The target is a DUF4440 domain-containing protein from Dyella, possibly a single domain of it: MFAAVVSGVLGGCHRVPAEEAVRHAVTAAEHAAEAVDAGAFRDRLSEDFTGNRGQFDRRQLVDLLRLARLRGETIHVLMGPVSVEPHGDRFVATFTVTLTSGGRLLPSDMGVYRVESAWRQEGGDWVCYSATWSQPSP

The starting binder is a nanobody: DVQLVESGGGVVQPGGSLRLSCVASGYTFSFVFMGWYRQAPGKEREKVAHILTSDFAYYADSAKGRFTISRDESKNTVYLQMNSLRPEDTAAYYCRAYDLRRNEAYWGQGTLVTVSS

Co-folded model of the target and the binder:
Amino acid sequence: MFAAVVSGVLGGCHRVPAEEAVRHAVTAAEHAAEAVDAGAFRDRLSEDFTGNRGQFDRRQLVDLLRLARLRGETIHVLMGPVSVEPHGDRFVATFTVTLTSGGRLLPSDMGVYRVESAWRQEGGDWVCYSATWSQPSP
Amino acid sequence: DVQLVESGGGVVQPGGSLRLSCVASGYTFSFVFMGWYRQAPGKEREKVAHILTSDFAYYADSAKGRFTISRDESKNTVYLQMNSLRPEDTAAYYCRAYDLRRNEAYWGQGTLVTVSS
Repeated sequence: MFAAVVSGVLGGCHRVPAEEAVRHAVTAAEHAAEAVDAGAFRDRLSEDFTGNRGQFDRRQLVDLLRLARLRGETIHVLMGPVSVEPHGDRFVATFTVTLTSGGRLLPSDMGVYRVESAWRQEGGDWVCYSATWSQPSP
Repeated sequence: DVQLVESGGGVVQPGGSLRLSCVASGYTFSFVFMGWYRQAPGKEREKVAHILTSDFAYYADSAKGRFTISRDESKNTVYLQMNSLRPEDTAAYYCRAYDLRRNEAYWGQGTLVTVSS
């Protein structure tokens, strides 16, 4: 408590704590996806979340995980280093993930994806409001 | 090549019913999401409904209670049953499928629904 309060009072530490908070939110989303935990994953996304320039919304991603859970699918996530850059009061987190699945609902060889995600604060929590993902090579 | 072909649109009086169909061809195993969107003149395209399996369907508020989305996997077809139609339902209706393997969305060309008296 004292260290956190002192850091907040010093002013210049706000950006460093926010970048770490975003890194933790990214990790929480990764853990939720690997656990096939639709609720925890939903909590990392804003209600107005858009994926791949509007091709996906939050409901669709959550429903994918809900169905995968009911069918007993497993998801393995290997996340590379996360780069976090400030953009005003928001952050962009960029990273590579390797995904595999053993089920029929999700492709079993999901591959390697480069993810670019945008994060903002809502009610004290950091949530992703936009993300794009693509496979880095054909 | 993935193709989506809508049918079933037309002109109907208020209170009437229409059933839209969308037949998918070319690659169907990876379609997890199929759905219906609509675009009225001068408005943004909006989601009407989507379906993963017969037990997992979602409806926009404007469609709840009046529209039913269903899926026949043996025919690679998704349906939208529209009941109690109103003039504000007038729009071009588009079928959409999302291919998880290619990470791409596919759209039909649309079918026009006109509700007028």

Numbering runs sequentially along each chain, not by an antibody scheme. The site has a helical part, where target R59, Q60, D63, R66 and R71 mix with the nonpolar L64 and L67. It also takes in target loop residues, including N52, Q55, F56, D57 and D109, and W133 on a strand. The binder's CDR2 faces the helical part, CDR3 reaches toward the loops and strand, and CDR1 lends F33 to target F56 and Q60. All structures and outcomes here are computed, and none has been measured. Each trial mutates the best design so far, called the template.

What happens with A105Y, which enlarges a CDR3 alanine that only grazes target Q55? Computed binding goes down. The variant cannot be placed reliably on the target, so crowding by the ring is only a possible explanation.

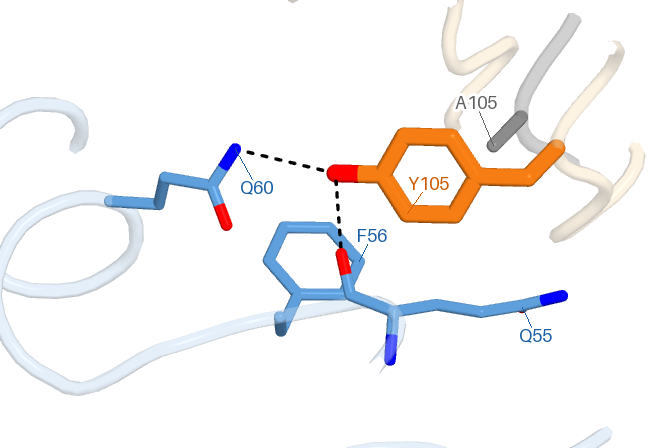
A105Y is shown near target Q55, F56 and Q60, with the old side chain gray, the new one orange and target residues blue. The close-ups each come from a single predicted structure, whose polar contacts are dashed; a bond that most other predictions lack is treated as absent in the text.

How about F29W, L52M and E104Q together? Binder F29 has no consistent partner, L52 rests against target D63 and L67, and E104 brushes target Q55. The combination ranks worse. No dependable complex emerges, and we cannot tell which mutation is responsible.

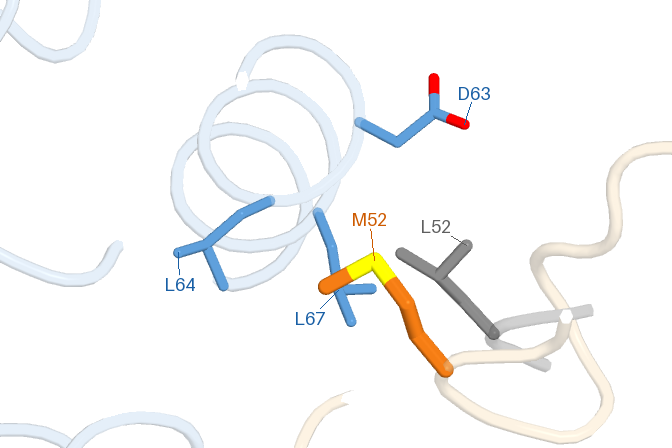
L52M is shown with target D63, L64 and L67.

What do L52V, F56L and N103Q do? Binder L52 meets target D63 and L67, binder F56 lies against target R66, L67 and L70, and N103 hydrogen-bonds to target N52 and W133. Predicted binding is improved, and all three mutations enter the template. V52 keeps target L67, L56 sits against target D63 and R66, and Q103 hydrogen-bonds to target Y113. Smaller CDR2 side chains may fit the helical surface more comfortably, though this trial cannot divide the credit.

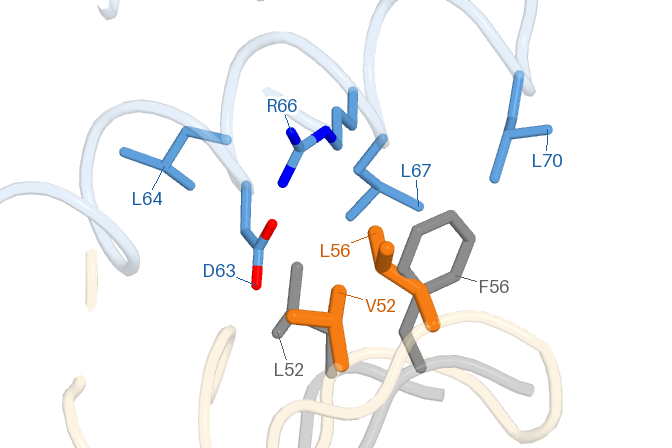
F56L and L52V appear beside target D63, L64, R66, L67 and L70.

What would you expect of L56K with Y98V? Binder L56 touches target D63 and R66, while Y98 in CDR3 leans on target F56. Computed binding drops sharply, leaving no trustworthy arrangement to inspect. Lysine could be repelled by target R66 despite the nearby aspartate, and valine may be too short to replace an aromatic contact.

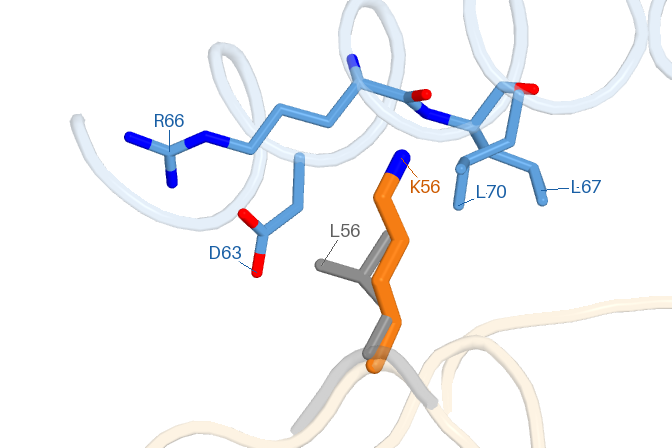
L56K is laid onto the template's pose, with target D63, R66, L67 and L70.

And L56F alone, putting phenylalanine back where leucine meets target D63 and R66? It ranks worse. The ring contacts target R66 and L67, and binder D55 gains a salt bridge to target R71, while binder V32 loses target L64. The contacts do not clearly explain the result, but this single mutation shows that leucine is preferred in this template.

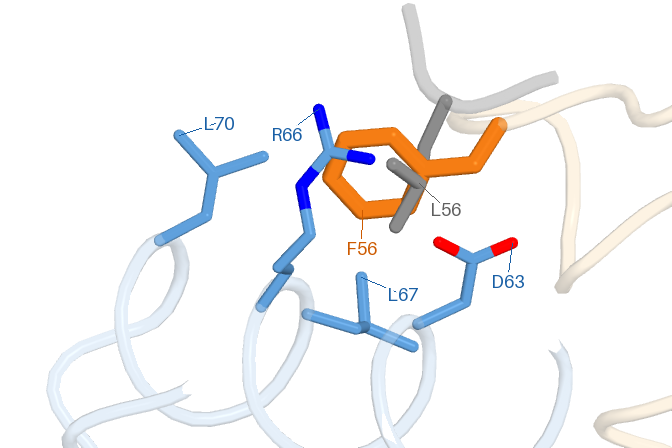
L56F is shown among target D63, R66, L67 and L70.

How do F33Y, Y58N and L100F fare? Binder F33 nestles against target F56, Q60 and L64, Y58 lies along target R59, and L100 touches target L106. The set is predicted to be very damaging, and its placement is uncertain. Extra bulk at 33 or 100 could crowd the interface, while asparagine gives up the broad ring that lay against the arginine.

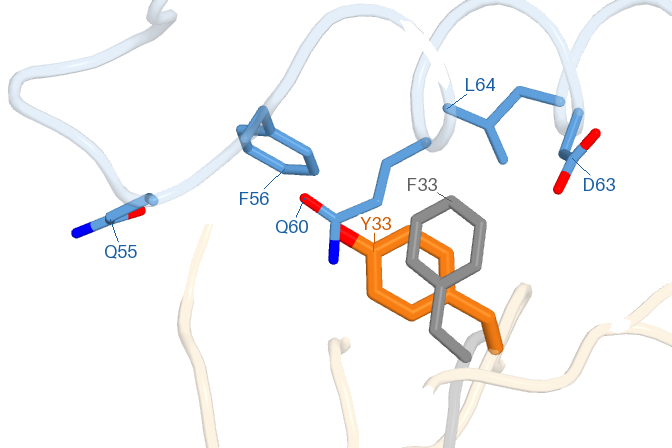
F33Y appears with target Q55, F56, Q60, D63 and L64.

What follows from L56I, R96E and Y98F? Binder L56 contacts target D63 and R66, R96 in CDR3 hydrogen-bonds to the backbone of target Q55, and Y98 meets target F56. Predicted binding is greatly reduced, with no reliable structure. The charge reversal is a natural suspect, since glutamate cannot donate arginine's hydrogen bond, but the other two mutations are not cleared.

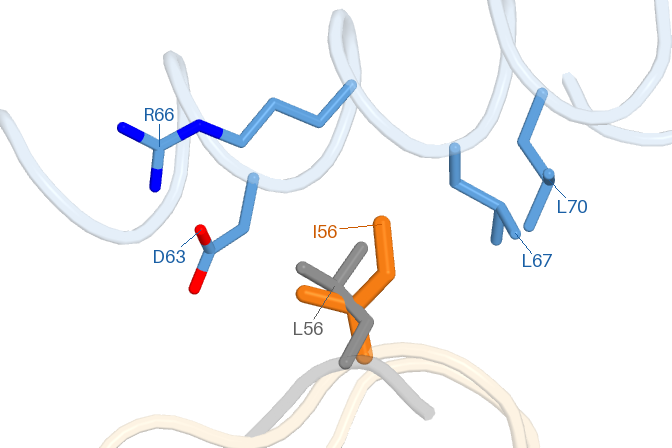
L56I is drawn beside target D63, R66, L67 and L70.

What about Q103N alone, shortening the CDR3 side chain that hydrogen-bonds to target Y113? It is predicted to impair binding. The asparagine only skims target N52, Y113 and W133. In this template, glutamine's extra carbon seems to help the amide reach a partner.

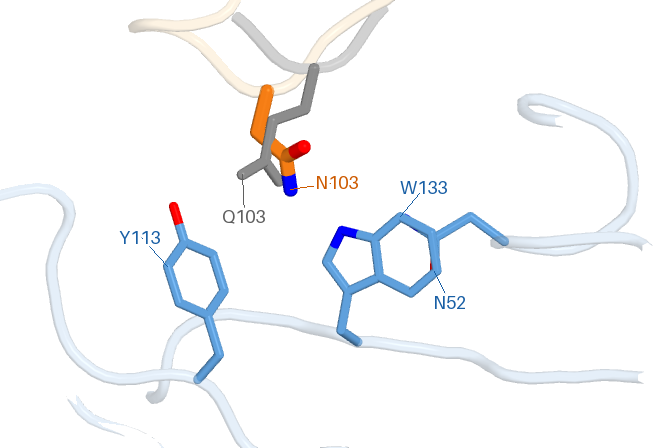
Q103N is shown with target N52, Y113 and W133.

How does Y98W do, enlarging the ring that rests on target F56? Computed binding goes up, and W98 joins the template. It contacts target F56 and Q60 and hydrogen-bonds to the backbone of target Q55, while binder R96 loses its own bond to that backbone. Binder L100 also gains contact with target F56 as F33 gives it up. Tryptophan probably suits this spot because it combines a broad nonpolar face with a hydrogen-bond donor.

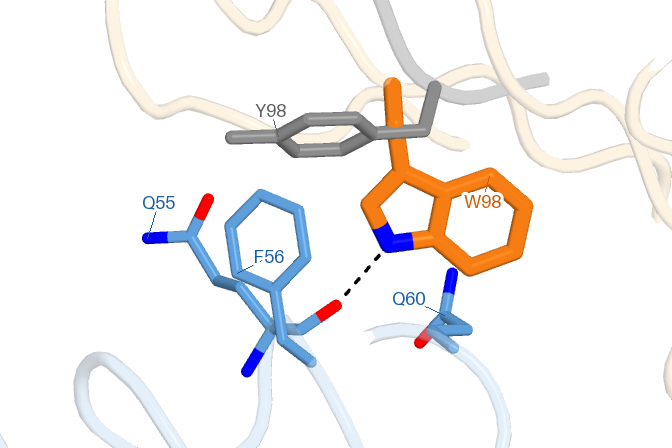
Y98W appears beside target Q55, F56 and Q60.

What of F33D with L100Y? Binder F33 now touches target Q60 and L64, and L100 touches target F56 and L64. The pair ranks far worse and yields no convincing complex. Burying a charged aspartate beside a leucine is likely to be costly, and tyrosine may fit poorly at 100, but the effects cannot be separated.

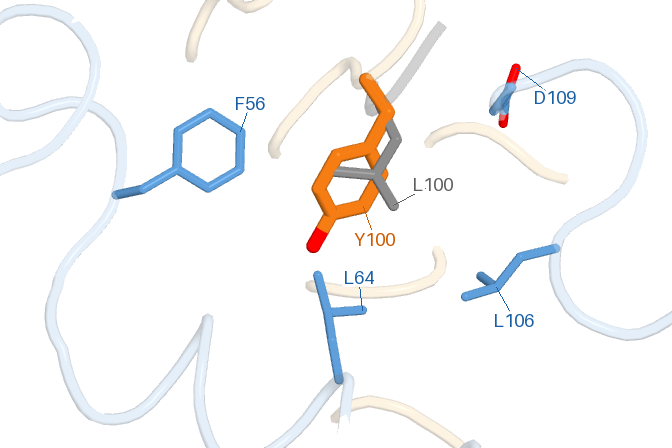
L100Y is overlaid on the template's pose, with target F56, L64, L106 and D109.

Where do T53S, L56F and Q103N take us? Binder T53 in CDR2 hydrogen-bonds to target R71, L56 now lies against target R66, L67 and L70, and Q103 both touches and hydrogen-bonds to target W133. Predicted binding is reduced. S53 keeps the bond and adds target L67, binder F56 has the same partners as the leucine, and N103 bonds to the backbone and side chain of target W133. These contacts offer no clear reason for the decline.

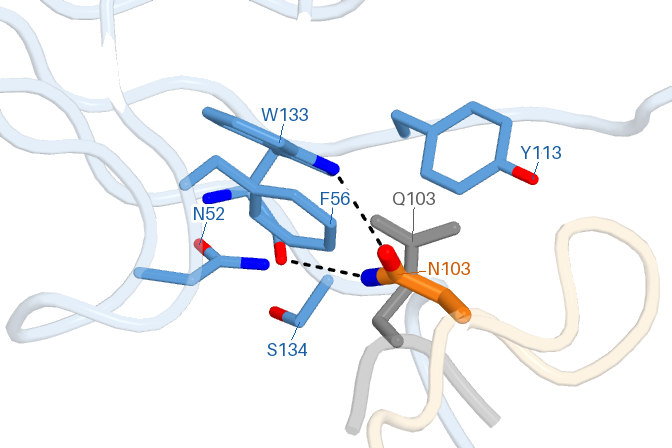
Q103N is drawn with target N52, F56, Y113, W133 and S134.

Suppose L56F, W98Y and Q103N restore three starting residues: what then? Binder L56 contacts target R66, L67 and L70, W98 engages target Q55, F56 and Q60, and Q103 bonds to target W133. Computed binding falls steeply, and the binder's position becomes uncertain. This agrees with the earlier single comparisons, in which each restored residue was the less favored choice.

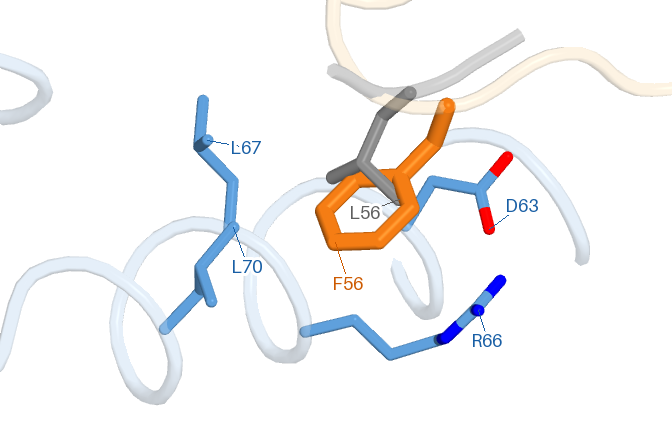
L56F appears with target D63, R66, L67 and L70.

What happens when D55E accompanies Q103N? Binder D55 in CDR2 forms a salt bridge with target R71, and Q103 rests on and bonds to target W133. The pair is predicted to be advantageous, and both mutations are carried forward. E55 keeps the bridge and adds contact with target L67, plausibly through its longer chain. N103 hydrogen-bonds to the backbone and side chain of target W133. Q103N was unfavorable alone in an earlier template, so either its value depends on its surroundings or D55E outweighs its cost.

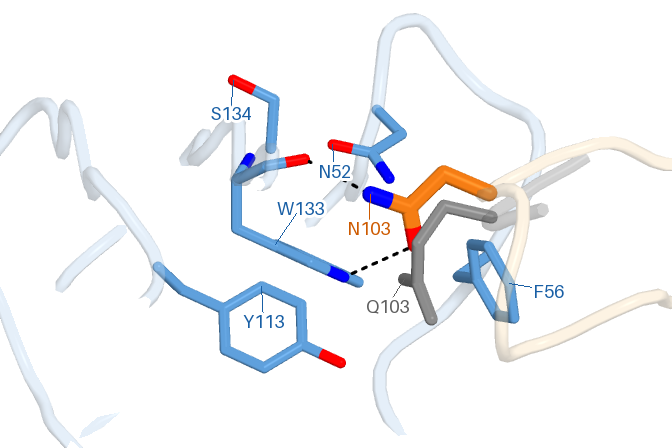
Q103N is shown beside target N52, F56, Y113, W133 and S134.

How would you judge L56F, A57I and A105P? Binder L56 is back against target D63 and R66, its neighbor A57 has no regular partner, and A105 rests on target Q55. The variant ranks far worse. The phenylalanine adds target L67, while I57 and P105 only graze target R59 and Q55, respectively. Binder W98 loses its bond to the backbone of target Q55, though R96 regains one, and F33 loses target L64. Proline may distort CDR3, or the added bulk may shift CDR2.

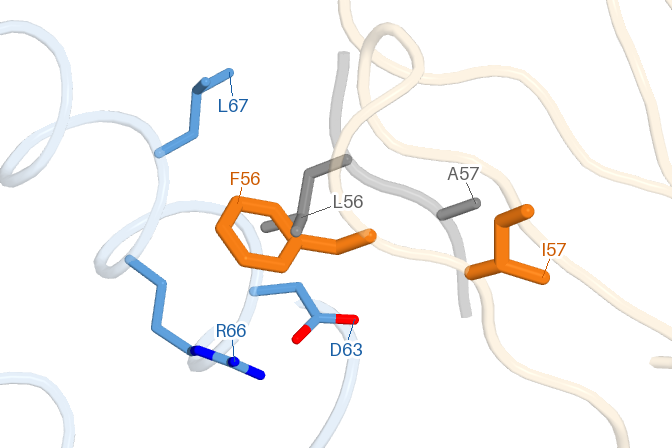
L56F and A57I are drawn with target D63, R66 and L67.

What do T53S and L56F do as a pair? Binder T53 now leans on target L67, and L56 on target D63 and R66. Predicted binding is strongly reduced. S53 adds a hydrogen bond to target R71 and the ring spreads over target R66, L67 and L70, but binder R101 in CDR3 loses its salt bridge to target D109. Gains at one part of the site may come at the expense of another.

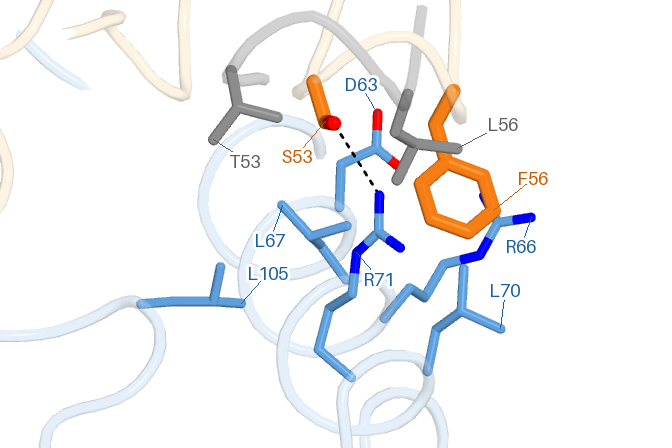
L56F and T53S appear with target D63, R66, L67, L70, R71 and L105.

And if L56F comes with S30G? Binder S30 in CDR1 makes no lasting contact, while L56 meets target D63 and R66. Computed binding goes far down, and no credible placement is found. Glycine could loosen CDR1, adding to the cost already seen for phenylalanine at 56, but that is conjecture.

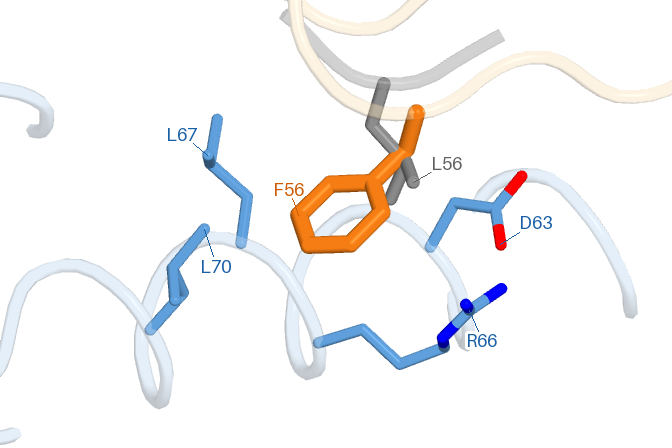
L56F is shown near target D63, R66, L67 and L70.

What comes of combining T53S, L56F and A105P? Binder T53 touches target L67, L56 touches target D63 and R66, and A105 touches target Q55. The set is predicted to impair binding. The new residues keep those partners, with S53 adding a bond to target R71 and the ring adding target L67. However, binder H50 loses target R59 and its hydrogen bond to target D63, and R101 again loses target D109. Those polar losses may outweigh the extra packing.

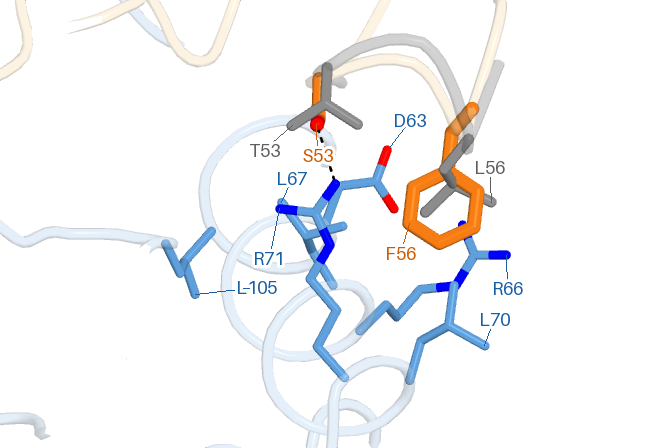
L56F and T53S are drawn beside target D63, R66, L67, L70, R71 and L105.

The best design carries L52V, D55E, F56L and Y98W, with position 103 back at its original asparagine. It ranks far better than the start, and its interface is predicted with moderate confidence.

Its sequence is: DVQLVESGGGVVQPGGSLRLSCVASGYTFSFVFMGWYRQAPGKEREKVAHIVTSELAYYADSAKGRFTISRDESKNTVYLQMNSLRPEDTAAYYCRAWDLRRNEAYWGQGTLVTVSS

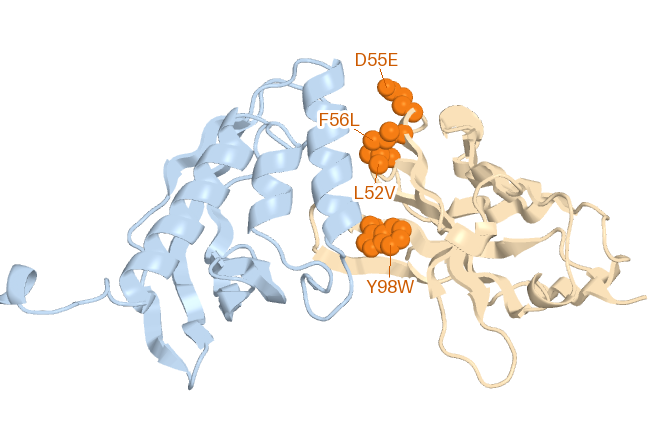
The whole final complex shows the target in pale blue and the binder in pale orange, with side chains that differ from the start as orange spheres.

So what does this target want from a binder? Along the helical surface, the predictions favor modest aliphatic side chains, with binder L56 against target D63 and R66 and V52 against target L67, beside an acidic E55 that reaches target R71. At target Q55, F56 and Q60, they favor tryptophan at binder position 98, which offers both packing and a hydrogen bond. L56 and W98 are supported by single mutations, whereas V52 and E55 arrived only in company. Position 103 uses an amide to reach target W133, and its preferred length may depend on context.

The favored design also keeps nonpolar F33 and L100 against target L64 and F56, respectively, and aromatic Y58 along target R59. Binder H50 hydrogen-bonds to target D63, and salt bridges join K47 to target D57 and R101 to target D109.

The predictions disfavor phenylalanine at binder position 56 and tyrosine at 105. Less certainly, because they came with other mutations, they argue against acidic residues at 33 or 96 and a small side chain at 98. They also caution against adding contacts in CDR2 at the price of polar contacts elsewhere.